# Side-chain recognition between a helical minibinder and YwnA

A phenylalanine on a helix of the HTH-type transcriptional regulator YwnA, from Bacteroidota, presents its ring to both helices of an 82-residue minibinder. Around it lie another aromatic side chain and loops that offer backbone groups, amides and charges.

Target sequence: MNNLRFATAIHILVLTEKFKGQLITSDFIAGSINVNPVVVRREIKFLKEAGFIDSKKGKEGGIYLVKDSADILLGDVYKIVNQENVFGRMNHTNPECPVGKQMNNNLEKLFDDAESELIKSLNHKTLKQFCDEFQ

Starting binder sequence: SAEVRKLERELRQAFWLLKASRQMLAAVRRQEAADEANGTATRERKAMARRNKRSFKDQIRRSKRRIRELKRELRRARRRNQ

Backbone model:
């Protein structure tokens, strides 16, 4: 699980909500998160493709929130950043063992169920509600 | 009025961003000084400090301009809505 991407995406979204009405730059966001701006620009690309934020080009440009924060479920953000992998890799098990033969298929079901519950838990809170926790 | 309340909120947000940007700039300068004093100022850390100082200074300038604009708009809106 790549928790750094989820945390980064949430941090970007919180900043865009807190500073709505102003454009903020990827360099400013990277300074707040304390990471290389390349990391921030990568996540901005995914968040733009998902329709949460947009950007204005130029020296006076920046990032802004386009989707209402009350309509953004934190589970939706999780799905955007973790579309590729949930729990990591599975072993190449021995197919001559009845347990080994069935292990990866049964683990996939177990992991899918666990992720579904994680998403349900995150969806109890909107971006707006999470932003209200910051002073 | 809704117009006035919106502008008041935006003004508070602009002041918050200005304050946050100033605090982050000061923190970068303190860390930069500590790195030099402790002999831990690597090339990478120096480059990050320079980038962060530029971005926070730029945001301070943007926020100051926005605050001036919002104050003018708020004065006009208050006259319209008395």
């Amino acid at each position: 699980m790549n928790n750094l991407r989820f945390a980064t995406a949430i941090h970007i979204l919180v900043l865009t909500e807190k500073f709505k009405g102003q454009l903020i730059t990827s360099d400013f966001i990277a300074g707040s998160i304390n990471v290389n701006p390349v990391v921030v620009r990568r996540e901005i690309k995914f968040l733009k493709e998902a329709g949460f934020i947009d950007s204005k080009k130029g020296k006076e440009g920046g990032i802004y929130l386009v989707k209402d924060s009350a309509d953004i479920l934190l589970g939706d953000v999780y799905k955007i950043v973790n579309q590729e992998n949930v729990f990591g890799r599975m072993n190449h098990t021995n197919p001559e063992c009845p347990v080994g033969k069935q292990m990866n298929n049964n683990l996939e079901k177990l992991f899918d169920d666990a992720e579904s519950e994680l998403i349900k838990s995150l969806n109890h809170k909107t971006l707006k509600q999470f932003c209200d926790e910051f002073q | 009025s809704a117009e006035v309340r919106k502008l008041e909120r935006e003004l508070r947000q602009a002041f918050w961003l200005l304050k946050a940007s100033r605090q982050m700039l000061a923190a970068v300068r303190r860390q930069e000084a500590a790195d030099e004093a402790n002999g831990t100022a690597t090339r990478e850390r120096k480059a990050m400090a320079r980038r962060n100082k530029r971005s926070f200074k730029d945001q301070i300038r943007r926020s100051k301009r926005r605050i001036r604009e919002l104050k003018r708009e708020l004065r006009r809106a208050r006259r319209r809505n008395q």

That central residue, Phe28 of the target, meets Leu17 and Met24 from the binder's first helix and Phe56 and Gln59 from its second. Every verdict on binding here, like every structure, comes from prediction rather than measurement. Each round makes one substitution in the template, meaning the best design so far, and is judged against it.

## 1. Gln13Asn

Gln13Asn, in the first helix, is predicted to be highly advantageous. The glutamine only skims the target around Phe19 and Lys20. Asparagine, one methylene shorter, rests against Phe19 and hydrogen-bonds to the backbone of Lys20, so the shorter reach appears to position the same amide more usefully. The variant becomes the template.

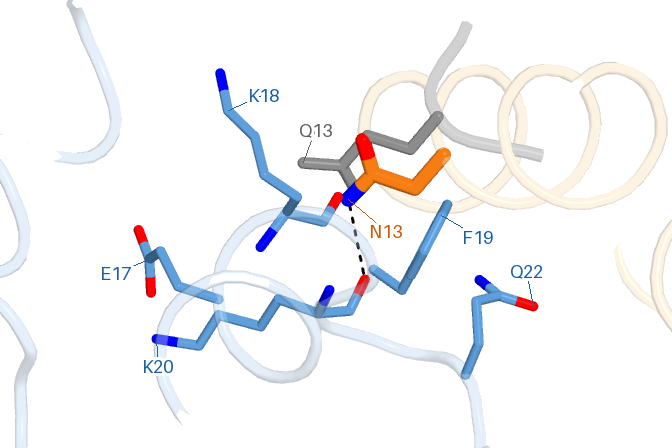
Gln13Asn near target Lys18, Phe19 and Lys20, with the old side chain in gray, the new one in orange and target residues in blue. Throughout, dashed lines are the polar contacts of just the one model drawn; the text follows the consensus of the predictions, so the two can differ.

## 2. Phe56Trp

With Phe56Trp in the second helix, predicted affinity decreases sharply. Phenylalanine lies against target Phe28 and Gly31, where the absence of a glycine side chain lets a ring approach the helix closely. The tryptophan variant cannot be placed reliably on the target, perhaps because the larger indole does not fit. Phe56 stays.

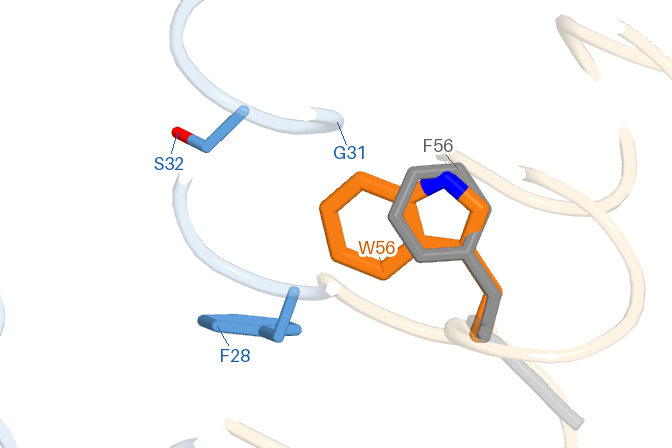
Phe56Trp beside target Phe28, Gly31 and Ser32.

## 3. Ala14Tyr

Ala14Tyr is predicted to be severely damaging. This first-helix alanine makes only glancing contact with target Gln22, and the tyrosine variant yields no dependable model of the complex. Little contact need not mean spare room: the methyl group may be what allows the helix to sit near the target loop.

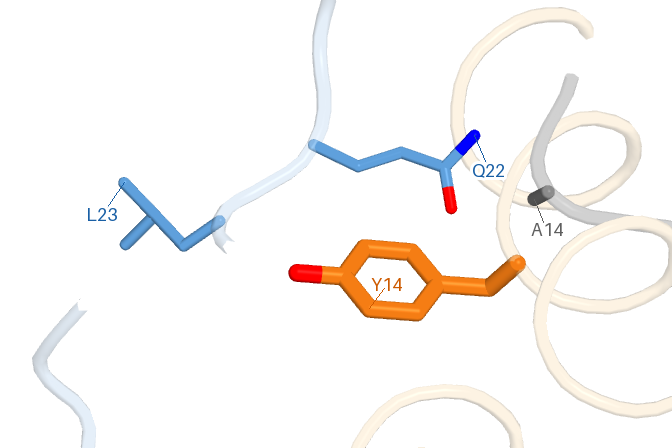
Ala14Tyr with target Gln22 and Leu23.

## 4. Leu17Met

Predicted affinity decreases with Leu17Met. Leucine nestles among target Phe19, Gln22, Ile24 and Phe28, whereas methionine keeps only Phe19. The binder's Glu10 also loses its hold on Gly21 and Gln22, and Asn13 its hydrogen bond to Lys20. A flexible, unbranched chain seems to fill this hollow less well, despite similar hydrophobicity, and the template keeps leucine.

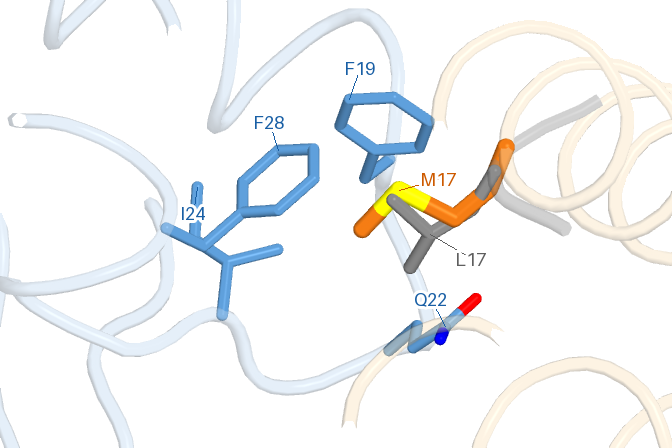
Leu17Met among target Phe19, Gln22, Ile24 and Phe28.

## 5. Arg66Lys

Arg66Lys, in the second helix, is predicted to be tolerated, with essentially no change. Arginine donates a hydrogen bond to the backbone of target Gly21, while lysine merely brushes Gly21 and Gln22. The bond apparently adds little, as is common where water competes for polar groups. The substitution is not carried forward.

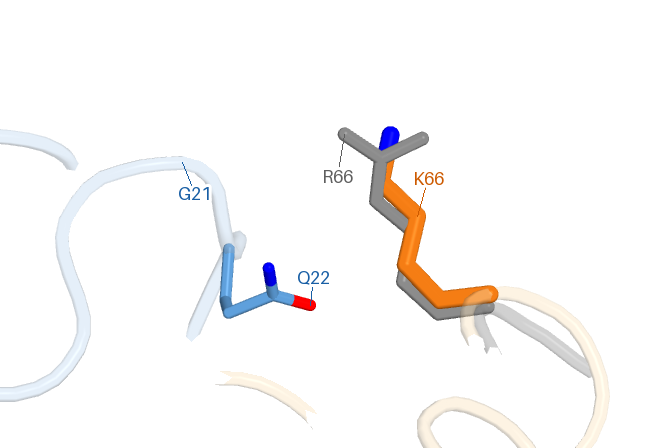
Arg66Lys near target Gly21 and Gln22.

## 6. Arg62Leu

Arg62Leu brings a large decrease in predicted affinity. From the second helix, arginine hydrogen-bonds to the target backbone at Leu23, Lys59 and Gly61 and forms a salt bridge with Glu60. Leucine retains only nonpolar contact with Glu60, and the binder's Leu17 parts from Ile24. A new bond from binder Gln59 to the Thr25 backbone does not compensate, which suggests that the guanidinium group matters as a link between the target's loops.

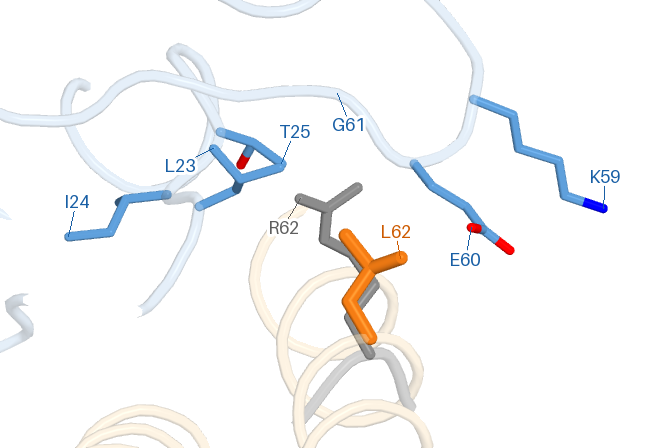
Arg62Leu with target Leu23, Lys59, Glu60 and Gly61.

## 7. Leu17Tyr

The substitution Leu17Tyr is predicted to be very damaging. Leucine's fit among target Phe19, Gln22, Ile24 and Phe28 gives way to a complex too uncertain to interpret. Aromatic neighbours do not guarantee a place for another ring, and the long, rigid phenol probably exceeds the available space.

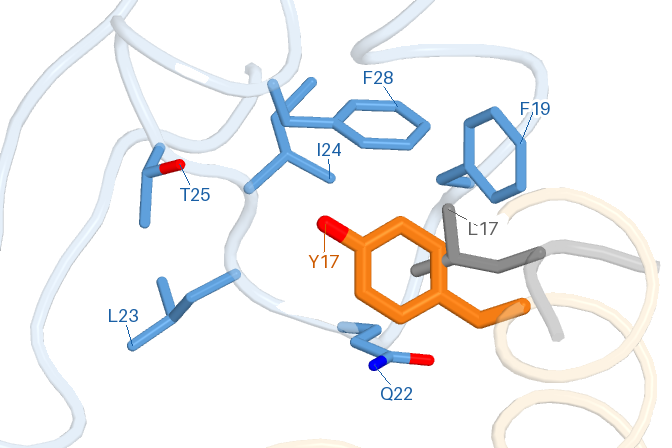
Leu17Tyr amid target Phe19, Gln22, Ile24 and Phe28.

## 8. Glu10Lys

On reversing a first-helix charge with Glu10Lys, predicted affinity decreases steeply. The residue's backbone still hydrogen-bonds to target Gln22, but its contact with Gly21 disappears. That modest loss hardly accounts for the result. Electrostatics may contribute, since a positive side chain now replaces a negative one near target Lys20. Glu10 is retained.

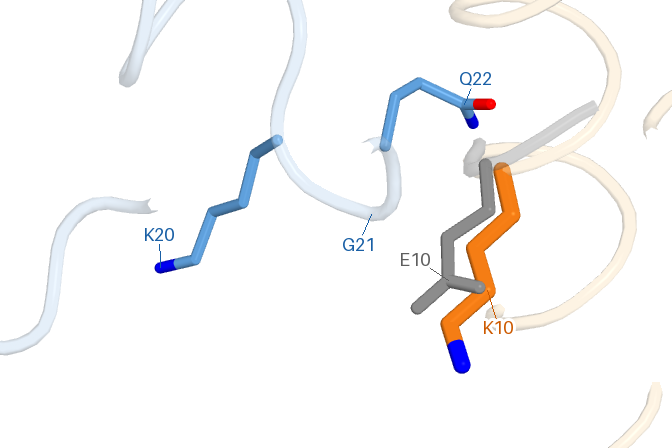
Glu10Lys alongside target Lys20, Gly21 and Gln22.

## 9. Arg62Val

Arg62Val is predicted to be strongly damaging. No trustworthy bound arrangement emerges, so new contacts cannot be described. Like leucine, valine has no side-chain donors for the backbone of target Leu23, Lys59 and Gly61 and no charge for Glu60, a shared deficiency that could explain both outcomes.

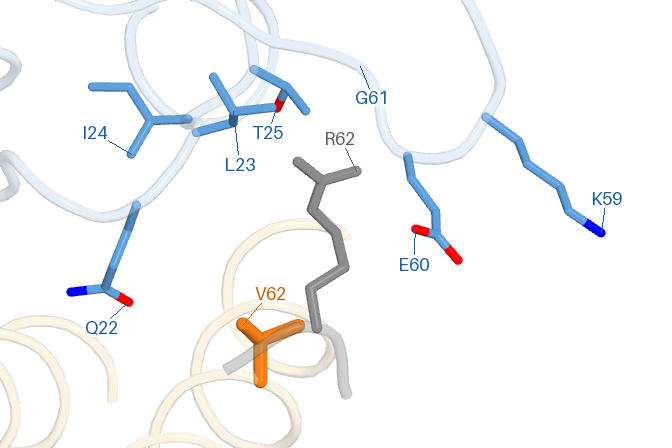
Arg62Val near target Leu23, Lys59, Glu60 and Gly61.

## 10. Leu70Glu

Predicted affinity increases with Leu70Glu, toward the end of the second helix. Leucine scarcely reaches target Gln22, whereas glutamate forms a hydrogen bond with it. A carboxylate can accept a bond from the glutamine amide, and so plausibly suits this polar edge better than a hydrocarbon does. Glu70 joins Asn13 in the template.

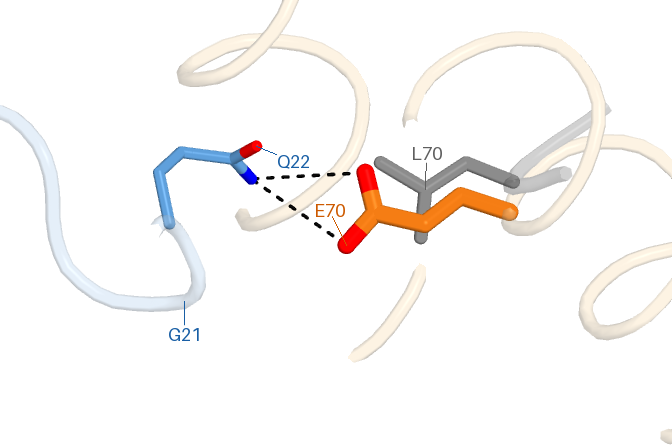
Leu70Glu beside target Gly21 and Gln22.

## 11. Ala14Ile

For Ala14Ile, the prediction is a large decrease in affinity. Isoleucine makes fuller contact with target Gln22 than alanine does, and binder Arg62 gains a bond to the Leu23 backbone. However, binder Glu10 loses Gly21 and Gln22, and Asn13 lifts away from Phe19. Added bulk seems to displace its neighbours, in keeping with the tyrosine result.

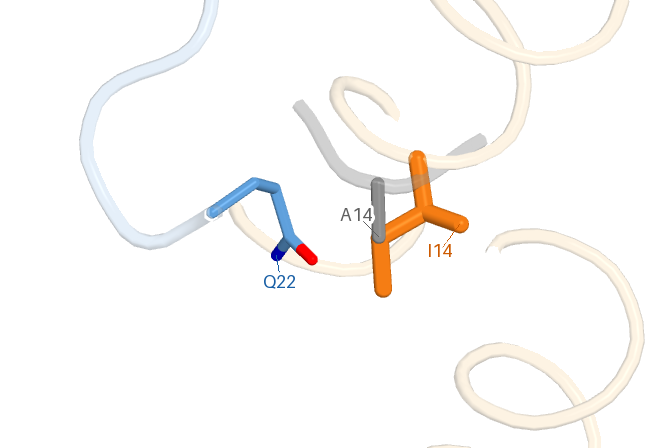
Ala14Ile next to target Gln22.

## 12. Trp16Asp

Trp16Asp, in the first helix, is predicted to be advantageous. Tryptophan leans on target Lys18 and Phe19, while aspartate only grazes Phe19. Elsewhere, binder Arg62 exchanges a backbone partner, Glu60, for Leu23. These contacts do not readily explain the gain, although a negative charge near Lys18 could help. The template takes up Asp16.

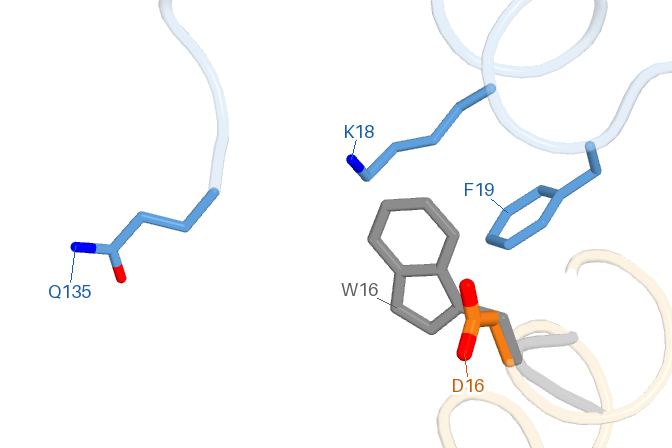
Trp16Asp with target Lys18, Phe19 and Gln135.

## 13. Ala20Leu

Ala20Leu leaves predicted affinity about the same. The larger side chain reaches from the first helix to target Phe19, which alanine hardly meets, but binder Leu17 loses contact with Ile24. The gain and the loss may cancel, and the template keeps alanine.

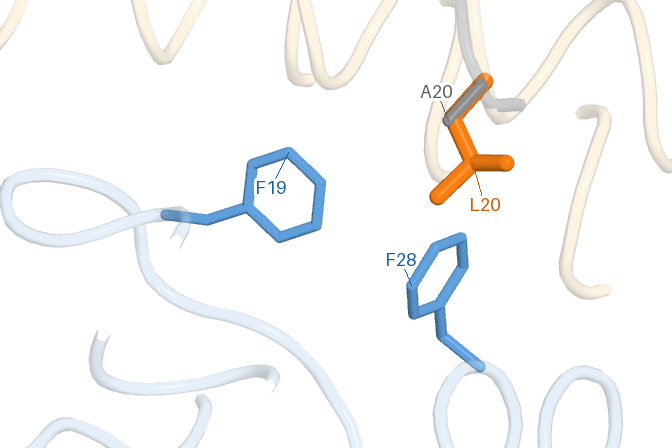
Ala20Leu near target Phe19 and Phe28.

## 14. Asn13Gln

Asn13Gln, which restores the starting residue, is predicted to be damaging. In this setting glutamine keeps the hydrogen bond to the target's Lys20 backbone, but lies against Lys20 instead of Phe19. Binder Ala20 picks up Phe19, while Glu10 loses Gly21 and Arg62 its bond to Leu23. Together with round 1, this suggests that asparagine's merit is to combine the hydrogen bond with contact to the ring. Asn13 remains.

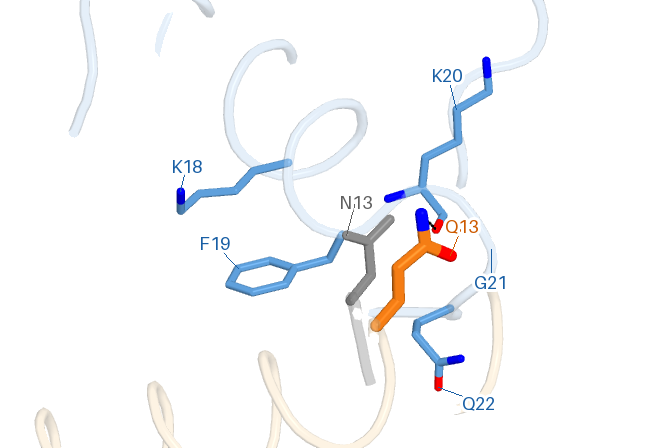
Asn13Gln beside target Phe19, Lys20 and Gly21.

## 15. Arg66Pro

Arg66Pro is predicted to be tolerated, without clear gain or loss. In the current template the arginine only skirts target Gly21 and Gln22, and proline is similarly marginal to Gln22. Binder Ala14 and Met48 gain contacts with Gln22 and Asn34, respectively, while Arg62 loses its Leu23 bond. Proline usually disturbs a helix, so this neutral prediction deserves caution. The template is unchanged.

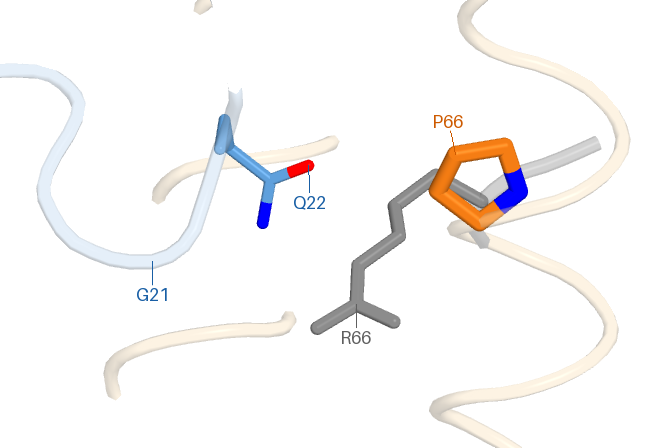
Arg66Pro with target Gly21 and Gln22.

## 16. Ala14Ile

When Ala14Ile is made in the template that now carries Asp16, predicted affinity again decreases greatly. Isoleucine presses against target Gln22, which loses hydrogen bonds with binder Glu10 and Glu70, and Asn13 again leaves Phe19. New bonds from binder Arg66 to Gln22 and from Arg62 to the Glu60 backbone do not make up the difference. The recurrence supports crowding as the cause.

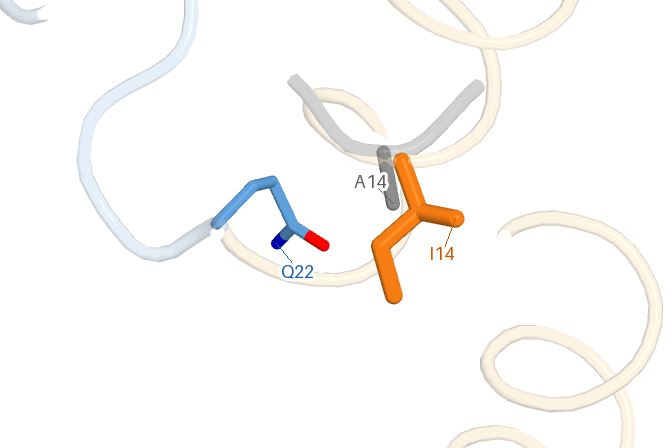
Ala14Ile and target Gln22.

## 17. Ser55Ile

Ser55Ile, in the second helix, is predicted to be damaging. Both side chains sit against target Asp27, so the contacts offer no explanation. One possibility is that a small hydroxyl group is a better neighbour for a carboxylate than a branched hydrocarbon that screens it from water.

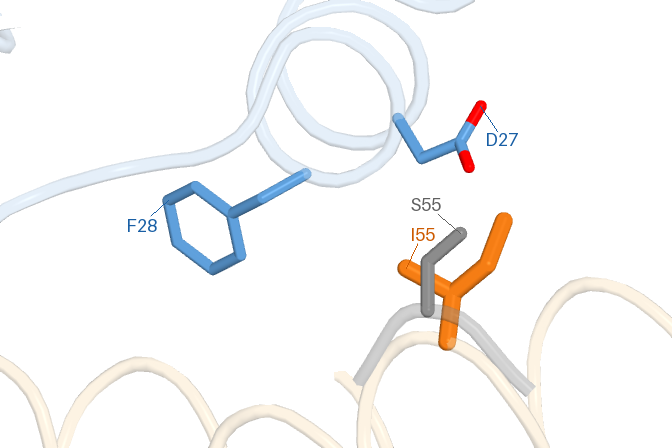
Ser55Ile beside target Asp27 and Phe28.

## 18. Leu17Gln

Predicted affinity decreases drastically with Leu17Gln, and the variant's position on the target is left uncertain. Glutamine would bring an amide into the largely nonpolar space that leucine occupies between target Phe19, Ile24 and Phe28. Burying that group probably costs hydration without supplying suitable hydrogen-bond partners.

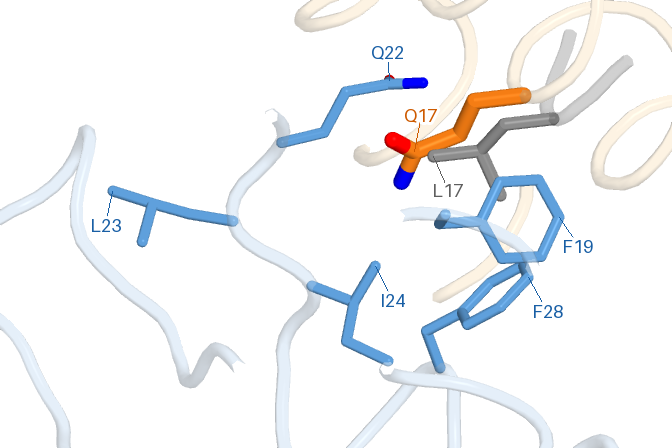
Leu17Gln among target Phe19, Gln22, Ile24 and Phe28.

## 19. Ser55Asn

With Ser55Asn, predicted affinity decreases. Contact with target Asp27 persists, and binder Arg62 loses its bond to Leu23, although that same loss is tolerated in round 15. Since polar asparagine and nonpolar isoleucine both fall short of serine, size is a likelier common cause than polarity. Ser55 stays.

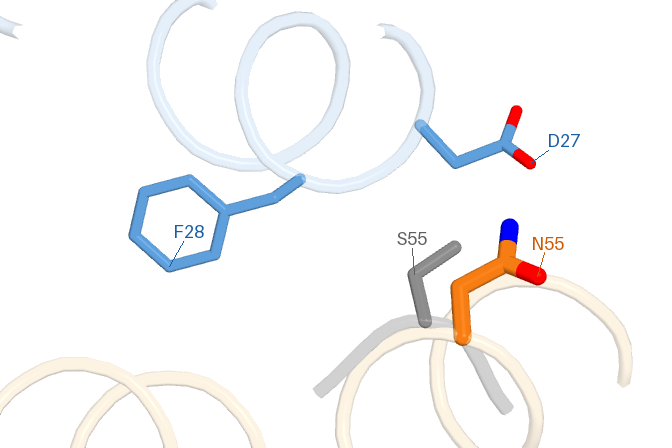
Ser55Asn near target Asp27 and Phe28.

## The resulting design

The best design overall is the template from round 12, carrying Gln13Asn, Trp16Asp and Leu70Glu. Its predicted affinity is far above that of the starting binder, and its interface is modelled with confidence.

Final binder sequence: SAEVRKLERELRNAFDLLKASRQMLAAVRRQEAADEANGTATRERKAMARRNKRSFKDQIRRSKRRIREEKRELRRARRRNQ

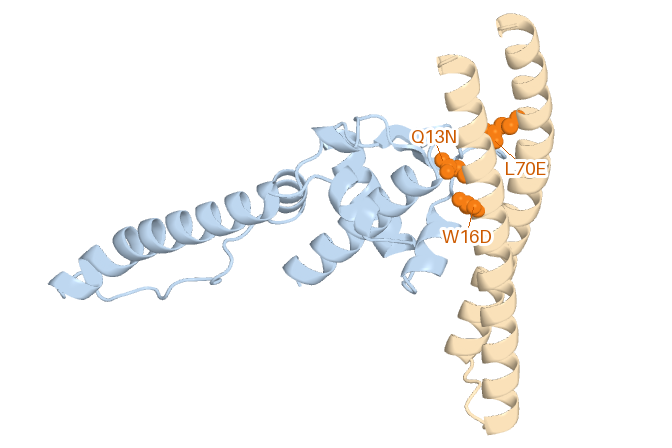
The whole final complex, with the target in pale blue, the binder in pale orange and the side chains that differ from the start as orange spheres.

## What the target asks of a binder

The predictions favor a closely fitted nonpolar centre around target Phe28. Binder position 17 does best with leucine, whose branched shape spans Phe19, Ile24 and Phe28, and position 56 prefers phenylalanine to tryptophan. Binder Met24 and Gln59 also touch Phe28, but no substitution tests them.

Around that centre, the predictions favor polar groups of suitable reach. The binder's Arg62 links the backbones of the target loops, Asn13 engages both Phe19 and the Lys20 backbone, and Glu70 bonds to Gln22. Acidic residues are preferred at binder positions 10 and 16, possibly because target lysines lie nearby.

The changes to avoid, on these predictions, are added bulk at binder positions 14, 55 and 56, a flexible, aromatic or polar replacement for Leu17, a positive charge at 10 and an aliphatic residue at 62. Positions 20 and 66 accept the substitutions tried without benefiting. More contact from a single side chain is a poor guide at this site, and each substitution is best judged together with its effect on neighbouring interactions.